# Fitting a nanobody to an acidic surface of XisI

The site considered here, on the XisI protein from Roseofilum, mixes negatively charged glutamates with polar asparagines and nonpolar leucine, proline and aromatic side chains. Covering nonpolar groups is generally favorable, but stripping water from a charge or an amide is costly unless a new partner takes its place. A binder has to manage both on one surface.

Target sequence: MDRLENYRHIIRTVLAEHLEWSKSRDIDETIAICDEETDNYLLMSVGWNGDRRIHGILAHLRIIDGLVHLEQNNVEYFAEDLVEQGIPEEVLVPAFCSPPTREAIAIPNDLRGV

Starting nanobody: QVQLVESGGGLVQPGGSLRLSCAASGFTFLLYRMTWVRQAPGKGPEWIAVIYAEGREYRTDSTKGRFTISRDNAKNTLYLQMTSLKPEDTALYYCAKERGRDGEISYRGPGTQVTVSS

Computed backbone of the complex, before any changes:
């Protein structure tokens, strides 16, 4: 399995795990949308709480130029689970931060700790 | 190797303020949610607050809004601003990085002592 296929497998696995963890709620359905043609991977919440619409993106990942972009990260332990399953931290891009902020903090933590 | 080092504790009179810091190294700080926990003498650990990288935060009701968690991702530093301190806030305060959904705190620092006494 090549490197990108391994990343896709890990992303699908982590999304599937979060789907299993979400099955206990009665007011919404959590769904995963995986599109390998564009390398977009989403976790969504859809439903109703009384008269209030539940409809939102819980997590959104993109693979761009061999890197895994965290476009939206509103799920507990999401980044931790990706790393634990084998995606290196240096491959994860915190795309939820603006490009200037990402560039300022792109130095690996072990280098900053010196 | 994950390291967390707290500072900013000390002896303070009731009504005072303190700002605790937690310096993080050995991991990509901005990717993870971070927490503050305290442990008073003779008691179990008490969760204080959590902050996500994007700034979303949740705080325990027991501090009644007197404590504010914040982070500086560029400095790999977590903060706890404490105001209107009371004797019951006396505790060892430490920051934590959770490993995963197991609910077990995987990494924590040695803590910084906060003592509120006249």
């Amino acid at each position: 399995m090549d490197r990108l296929e391994n990343y896709r497998h890990i992303i699908r696995t982590v999304l599937a795990e979060h789907l299993e963890w979400s099955k206990s709620r009665d007011i919404d359905e959590t769904i995963a949308i995986c599109d390998e043609e564009t390398d977009n991977y989403l976790l969504m919440s859809v439903g109703w709480n009384g008269d209030r619409r539940i409809h939102g993106i819980l997590a959104h990942l993109r693979i761009i130029d061999g890197l895994v972009h965290l476009e939206q990260n509103n799920v507990e332990y999401f980044a931790e689970d990706l790393v634990e399953q084998g995606i290196p931290e240096e491959v994860l891009v915190p795309a939820f931060c603006s490009p200037p902020t990402r560039e300022a903090i792109a130095i690996p933590n072990d280098l900053r700790g010196v | 190797q994950v390291q967390l080092v707290e500072s900013g504790g000390g002896l303070v009179q009731p009504g005072g303020s303190l700002r605790l810091s937690c310096a993080a190294s050995g991991f990509t700080f901005l990717l993870y949610r971070m927490t503050w926990v305290r442990q008073a003498p003779g008691k179990g650990p008490e969760w204080i607050a959590v902050i996500y990288a994007e700034g979303r935060e949740y705080r325990t009701d027991s501090t009644k809004g007197r404590f504010t968690i914040s982070r500086d991702n560029a400095k790999n530093t977590l903060y706890l601003q404490m105001t209107s301190l009371k004797p019951e806030d006396t505790a060892l305060y430490y920051c934590a990085k959770e490993r995963g959904r197991d609910g077990e705190i995987s990494y924590r620092g040695p803590g910084t002592q906060v003592t509120v006494s006249s």

All structures and binding effects described here are computed, and none is measured. Residues are numbered sequentially along each chain, without an antibody numbering scheme. Each trial makes one or more swaps in the binding loops (CDR1, CDR2 and CDR3) of the current lead, the best design so far. The starting nanobody has no reliably modelled position on the target.

## Trial 1: Position 56

With valine in place of Arg56 in CDR2, predicted affinity is essentially unchanged. A long, positive side chain becomes short and nonpolar, but neither version settles on the target clearly enough to assign contacts. Arg56 stays.

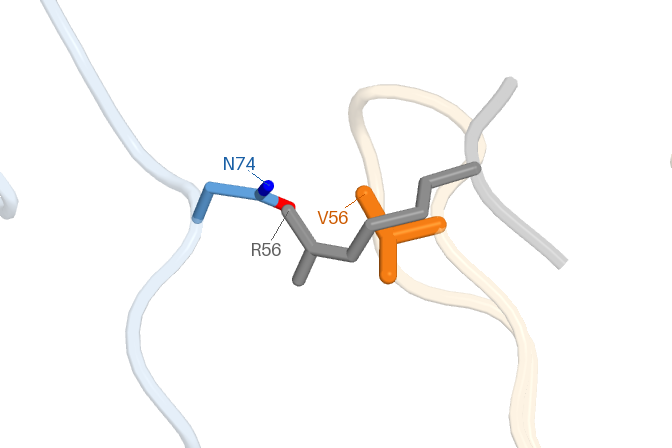
Valine in place of Arg56 near target Asn74, with the old side chain gray, the new one orange and the target's residues blue. Throughout, dashed lines are the polar contacts of just the one model drawn; the discussion ignores those that don't recur across predictions.

## Trial 2: Position 101

Asparagine in place of Arg101 in CDR3 underperforms in silico. Giving up reach and positive charge could matter against an acidic surface, although no dependable model of the complex supports that inference. Arg101 is kept.

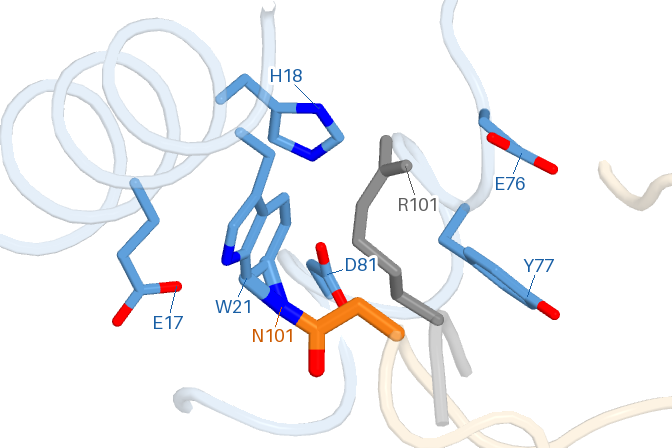
Asparagine in place of Arg101, with target His18, Trp21, Glu76, Tyr77 and Asp81.

## Trial 3: Positions 30, 32 and 54

Tyrosine in place of Leu30 and asparagine in place of Tyr32 in CDR1, with tyrosine in place of Glu54 in CDR2, make predicted affinity fall. The swaps redistribute aromatic bulk across the loops, but the binder's placement remains uncertain and the cause unknown. None is retained.

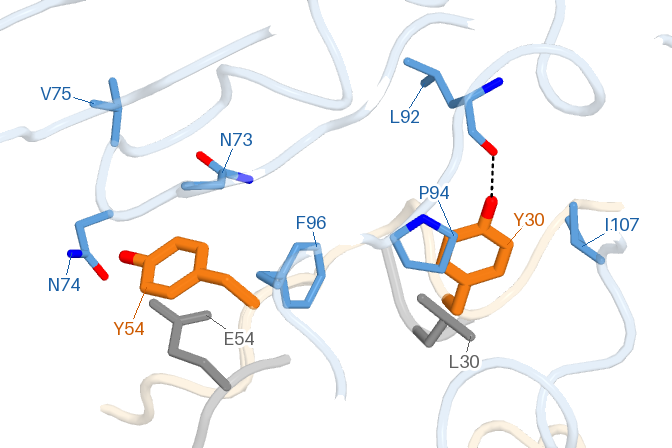
Tyrosines in place of Leu30 and Glu54, with target Asn73, Asn74, Pro94 and Phe96.

## Trial 4: Positions 100 and 101

A variant with phenylalanine in place of Gly100 and tyrosine in place of Arg101 is predicted to bind worse. CDR3 trades flexibility and a charge for aromatic rings, with no trustworthy contacts to explain the result. The current lead stands.

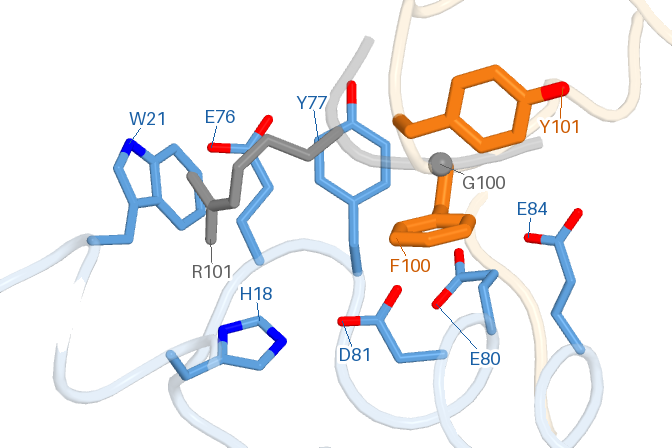
Phenylalanine in place of Gly100 and tyrosine in place of Arg101, with target Trp21, Glu76, Tyr77 and Glu84.

## Trial 5: Positions 98 and 99

With aspartate in place of Glu98 and valine in place of Arg99, predicted affinity falls. Both CDR3 side chains shorten and a positive charge disappears. The complex is still poorly defined, and the starting design remains the current lead.

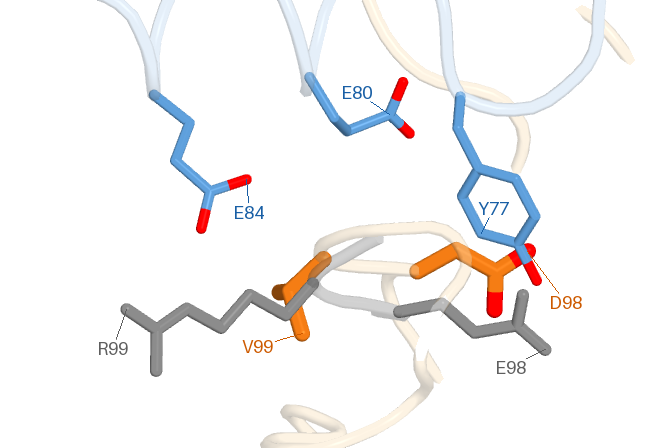
Aspartate in place of Glu98 and valine in place of Arg99, with target Tyr77, Glu80 and Glu84.

## Trial 6: Positions 27 and 54

Threonine in place of Phe27 in CDR1, together with glycine in place of Glu54 in CDR2, outperforms the start in silico. The nanobody now takes a well-defined position. Its Thr27 rests against target Ile107, and its Gly54 forms a backbone-to-backbone hydrogen bond with target Asn73.

Glycine may let CDR2 approach closely while removing a negative charge near an acidic target, and the smaller threonine may ease the fit of CDR1. Neither swap can be credited alone. Both pass into the new current lead.

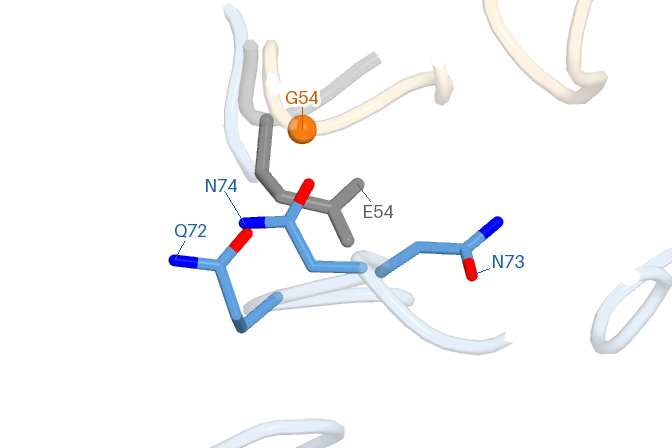
Glycine in place of Glu54 beside target Gln72, Asn73 and Asn74, with the old binder superimposed on the new pose.

## Trial 7: Positions 27 and 98

Tyrosine in place of Thr27 and aspartate in place of Glu98 make predicted affinity fall sharply. In the current lead, Thr27 touches target Ile107, while Glu98 lies against target Tyr77 and hydrogen-bonds to it. The variant has no reliable placement and is dropped. Extra bulk at 27, shorter reach at 98, or both could be responsible.

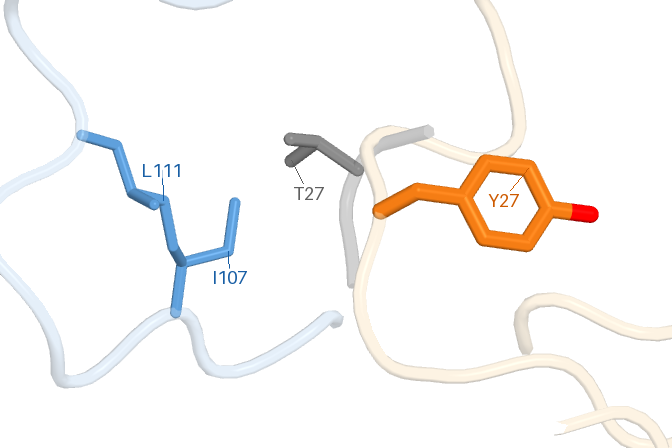
Tyrosine in place of Thr27 near target Ile107 and Leu111, with the variant superimposed on the earlier design's pose.

## Trial 8: Positions 27, 97 and 98

The combination of isoleucine in place of Thr27, tyrosine in place of Lys97 and methionine in place of Glu98 underperforms in silico. Binder Lys97, in CDR3, only grazes target Glu80, though its charge complements that residue. Methionine cannot reproduce glutamate's hydrogen bonding to target Tyr77, and isoleucine lacks threonine's hydroxyl. With no clear model of the new complex, these effects remain unresolved. The current lead is unchanged.

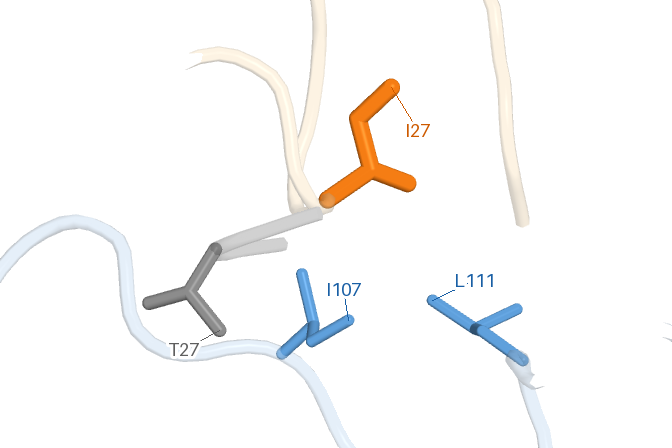
Isoleucine in place of Thr27, with target Ile107 and Leu111.

## Trial 9: Position 98

With aspartate in place of Glu98 as the only swap, the nanobody is predicted to bind far worse. It also loses its defined position. Aspartate keeps the charge but is one methylene shorter, which suggests that meeting target Tyr77 takes glutamate's reach. This swap alone could account for the large drop in trial 7. Glu98 stays.

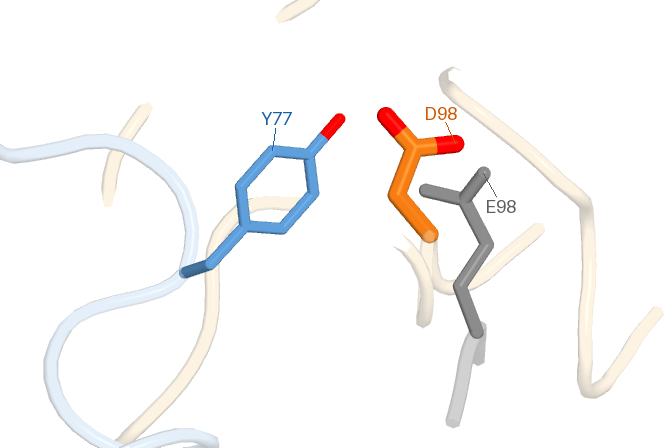
Aspartate in place of Glu98, beside target Tyr77.

## Trial 10: Position 31

Aspartate in place of Leu31 in CDR1 underperforms by a wide margin in silico. The leucine nestles against target Leu92 and Pro94, and a backbone hydrogen bond links it to target Asn73. The variant cannot be placed with confidence, plausibly because burying a carboxylate against this nonpolar patch is costly. Leu31 is retained.

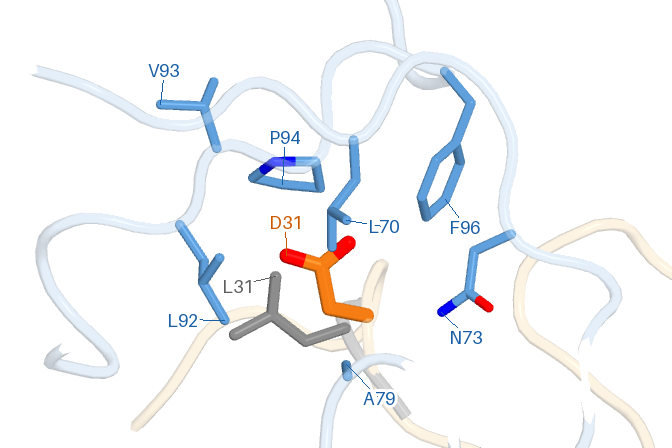
Aspartate in place of Leu31 near target Asn73, Leu92 and Pro94, with the variant superimposed on the earlier design's pose.

## Trial 11: Position 32

With tryptophan in place of Tyr32, predicted affinity falls. This CDR1 tyrosine lies against target Ala79, Glu80 and Glu89 and hydrogen-bonds to Glu89. Tryptophan is larger and holds its hydrogen-bond donor elsewhere, so it probably cannot fill both roles. Its own contacts are uncertain, and Tyr32 stays.

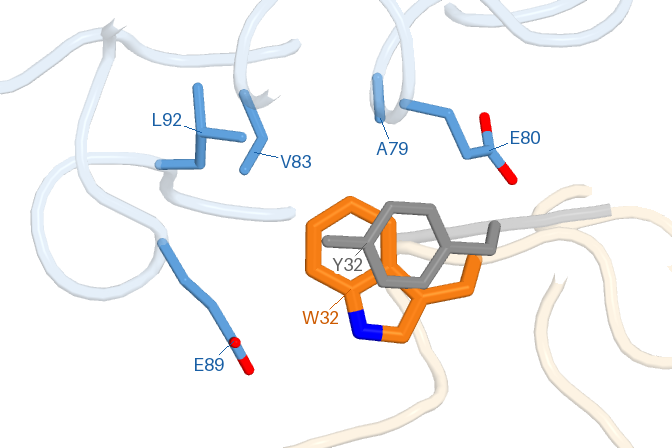
Tryptophan in place of Tyr32, with target Ala79, Glu80, Val83 and Glu89.

## Trial 12: Position 99

Leucine in place of Arg99 gives a design predicted to bind worse. The arginine only brushes target Glu80, and leucine makes no lasting contact, so direct interactions explain little. Longer-range attraction to the acidic surface, or an effect on the shape of CDR3, may be involved. Arg99 is kept.

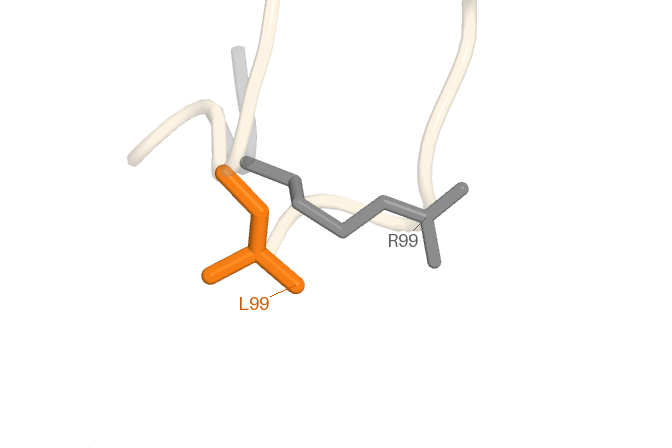
Leucine in place of Arg99, with no target residue close enough to be drawn.

## Trial 13: Positions 52, 99 and 101

Threonine in place of Tyr52, glutamate in place of Arg99 and lysine in place of Arg101 together underperform in silico. In the current lead, Tyr52 of CDR2 covers target Asn74, Val75 and Glu76. Binder Arg101 lies against target Trp21 and Tyr77, hydrogen-bonds to His18 and the Glu76 backbone, and forms a salt bridge with Asp81.

Threonine offers less surface, lysine lacks arginine's flat guanidinium group, and Glu99 could repel target Glu80. Any of these may contribute, but the variant has no dependable placement to tell them apart. It is set aside.

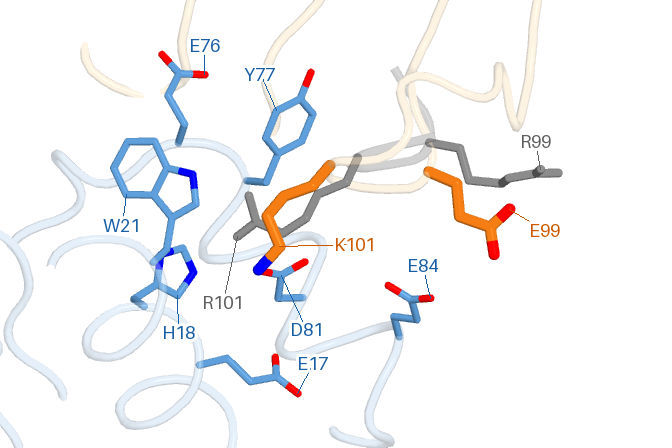
Lysine in place of Arg101 and glutamate in place of Arg99, with target His18, Trp21, Glu76, Tyr77 and Asp81.

## Trial 14: Position 30

With alanine in place of Leu30, predicted affinity rises. Leucine touches target Pro94, Cys97 and Ile105, whereas alanine reaches only Pro94. Elsewhere in CDR1, however, Thr27 gains a hydrogen bond to target Glu89, and backbone hydrogen bonds now join binder Thr28 to target Glu89 and binder Arg33 to target Glu80. In CDR2, Tyr52 loses contact with target Asn74 and Val75, and Gly55 loses its backbone hydrogen bond to Asn74.

The smaller side chain appears to let CDR1 settle into better hydrogen bonding, outweighing the lost contacts. Ala30 joins the current lead.

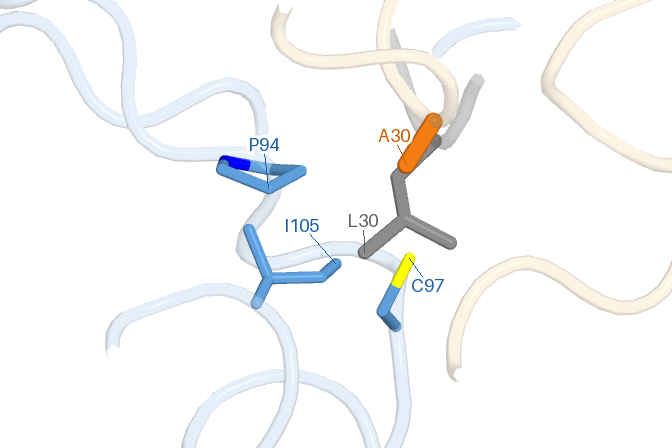
Alanine in place of Leu30, with target Pro94, Cys97 and Ile105.

## Trial 15: Position 98

Aspartate in place of Glu98, now alongside Ala30, makes predicted affinity fall steeply. This time the variant's contacts can be read: the packing and hydrogen bond with target Tyr77 are gone, and Asp98 merely skims target Glu80. This supports the inference that the same charge on a shorter side chain is not enough. Glu98 stays.

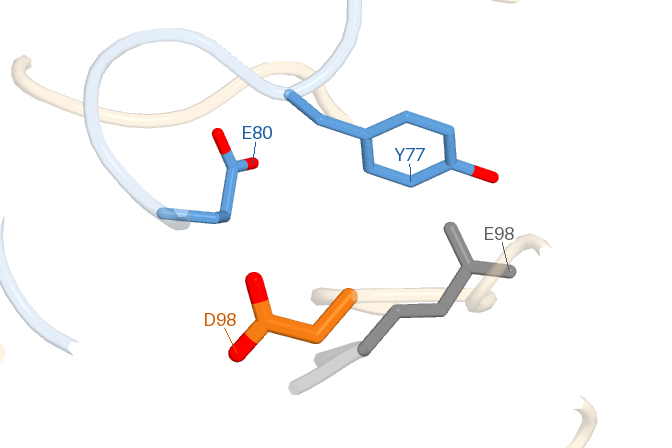
Aspartate in place of Glu98, with target Tyr77 and Glu80.

## Trial 16: Positions 33, 100 and 106

A design with glutamate in place of Arg33 in CDR1, plus arginine in place of Gly100 and lysine in place of Ser106 in CDR3, is predicted to bind far better. Where Gly100 hardly meets target Tyr77, Arg100 lies against it and forms a salt bridge with target Glu84. Position 106 makes no persistent contact before or after.

Binder position 33 gives up a salt bridge with target Glu76 and its packing against Tyr77, but gains a hydrogen bond to the Tyr77 backbone. It keeps its backbone hydrogen bond with target Glu80, despite now bringing a like charge close. Elsewhere, the CDR2 contacts lost in trial 14 return. Binder Ala74 leaves target Thr101, and target Tyr77 loses both its hydrogen bond with Glu98 and its packing with Arg101.

Arg100 is an appealing explanation, but no swap is isolated here. The result also suggests that the Glu98 hydrogen bond is dispensable in this setting. All three swaps enter the current lead.

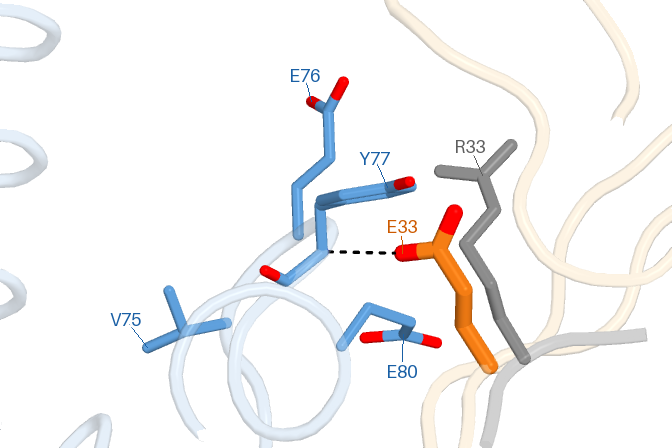
Glutamate in place of Arg33, with target Val75, Glu76, Tyr77 and Glu80.

## Trial 17: Positions 99 and 100

Leucine in place of Arg99, with tyrosine in place of Arg100, underperforms in silico. Either residue at 99 only grazes target Tyr77. Tyr100 preserves the packing against Tyr77 but loses the salt bridge to target Glu84. That loss may matter, though Leu99 is already unfavorable alone in trial 12. Both arginines stay.

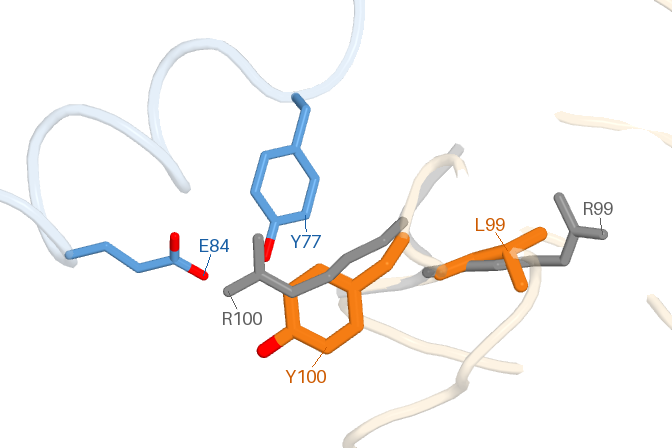
Tyrosine in place of Arg100 and leucine in place of Arg99, with target Tyr77 and Glu84.

## Trial 18: Position 52

With lysine in place of Tyr52, predicted affinity falls. Lysine touches target Asn74, Val75 and Glu76 just as tyrosine does, and binder Glu33 gains contact with Glu76, so the contacts do not explain the decline. A rigid ring may cover this stretch better than a flexible chain. Tyr52 is retained.

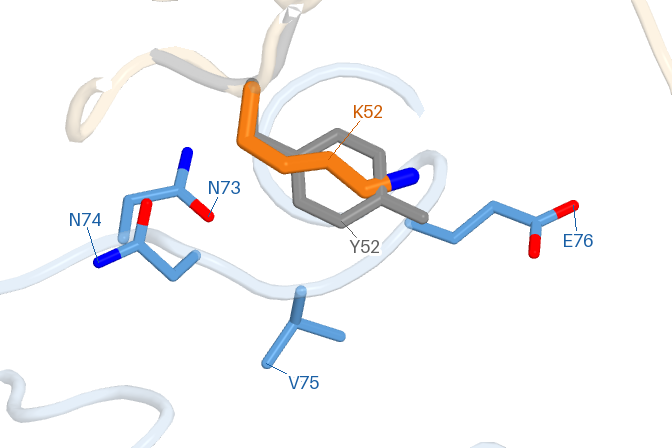
Lysine in place of Tyr52, with target Asn73, Asn74, Val75 and Glu76.

## What this target wants from a binder

The best design overall comes from trial 16. It carries Thr27, Ala30, Glu33, Gly54, Arg100 and Lys106, has a confidently modelled interface, and is predicted to bind far better than the start.

Final sequence: QVQLVESGGGLVQPGGSLRLSCAASGTTFALYEMTWVRQAPGKGPEWIAVIYAGGREYRTDSTKGRFTISRDNAKNTLYLQMTSLKPEDTALYYCAKERRRDGEIKYRGPGTQVTVSS

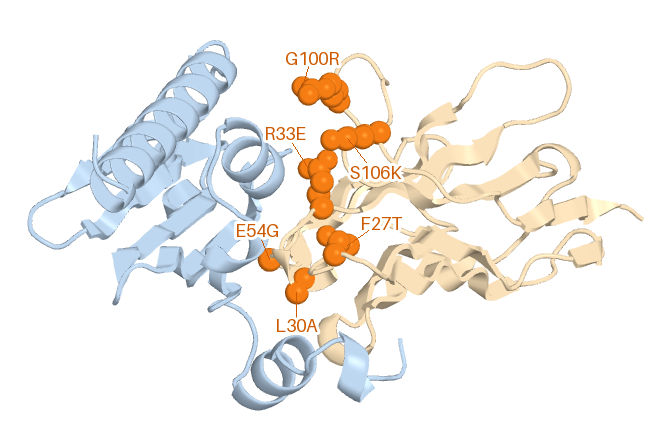
The whole final complex, with the target pale blue, the binder pale orange and side chains that differ from the start as orange spheres.

In CDR1, the predictions favor a small residue at 30 beside target Pro94, a nonpolar leucine at 31 against target Leu92 and Pro94, and tyrosine at 32. Binder Thr27, Thr28 and Tyr32 all hydrogen-bond to target Glu89. In CDR2, they favor tyrosine at 52, followed by a loop whose positions 54 to 56 make backbone hydrogen bonds with target Asn73 and Asn74.

In CDR3, they favor glutamate at 98, long enough to reach target Tyr77, and arginines at 99 to 101. Arg100 pairs with target Glu84, Arg101 meets target Trp21 and Glu76, and Arg99 seems to help indirectly. Support for Thr27, Glu33, Gly54, Arg100 and Lys106 comes only from combined swaps.

The predictions weigh most heavily against aspartate at 31 or 98, and also against tryptophan at 32, lysine at 52, leucine at 99 and asparagine at 101. Although the site is acidic, positive charge is favored only at certain positions, and side-chain length and shape have to suit each one.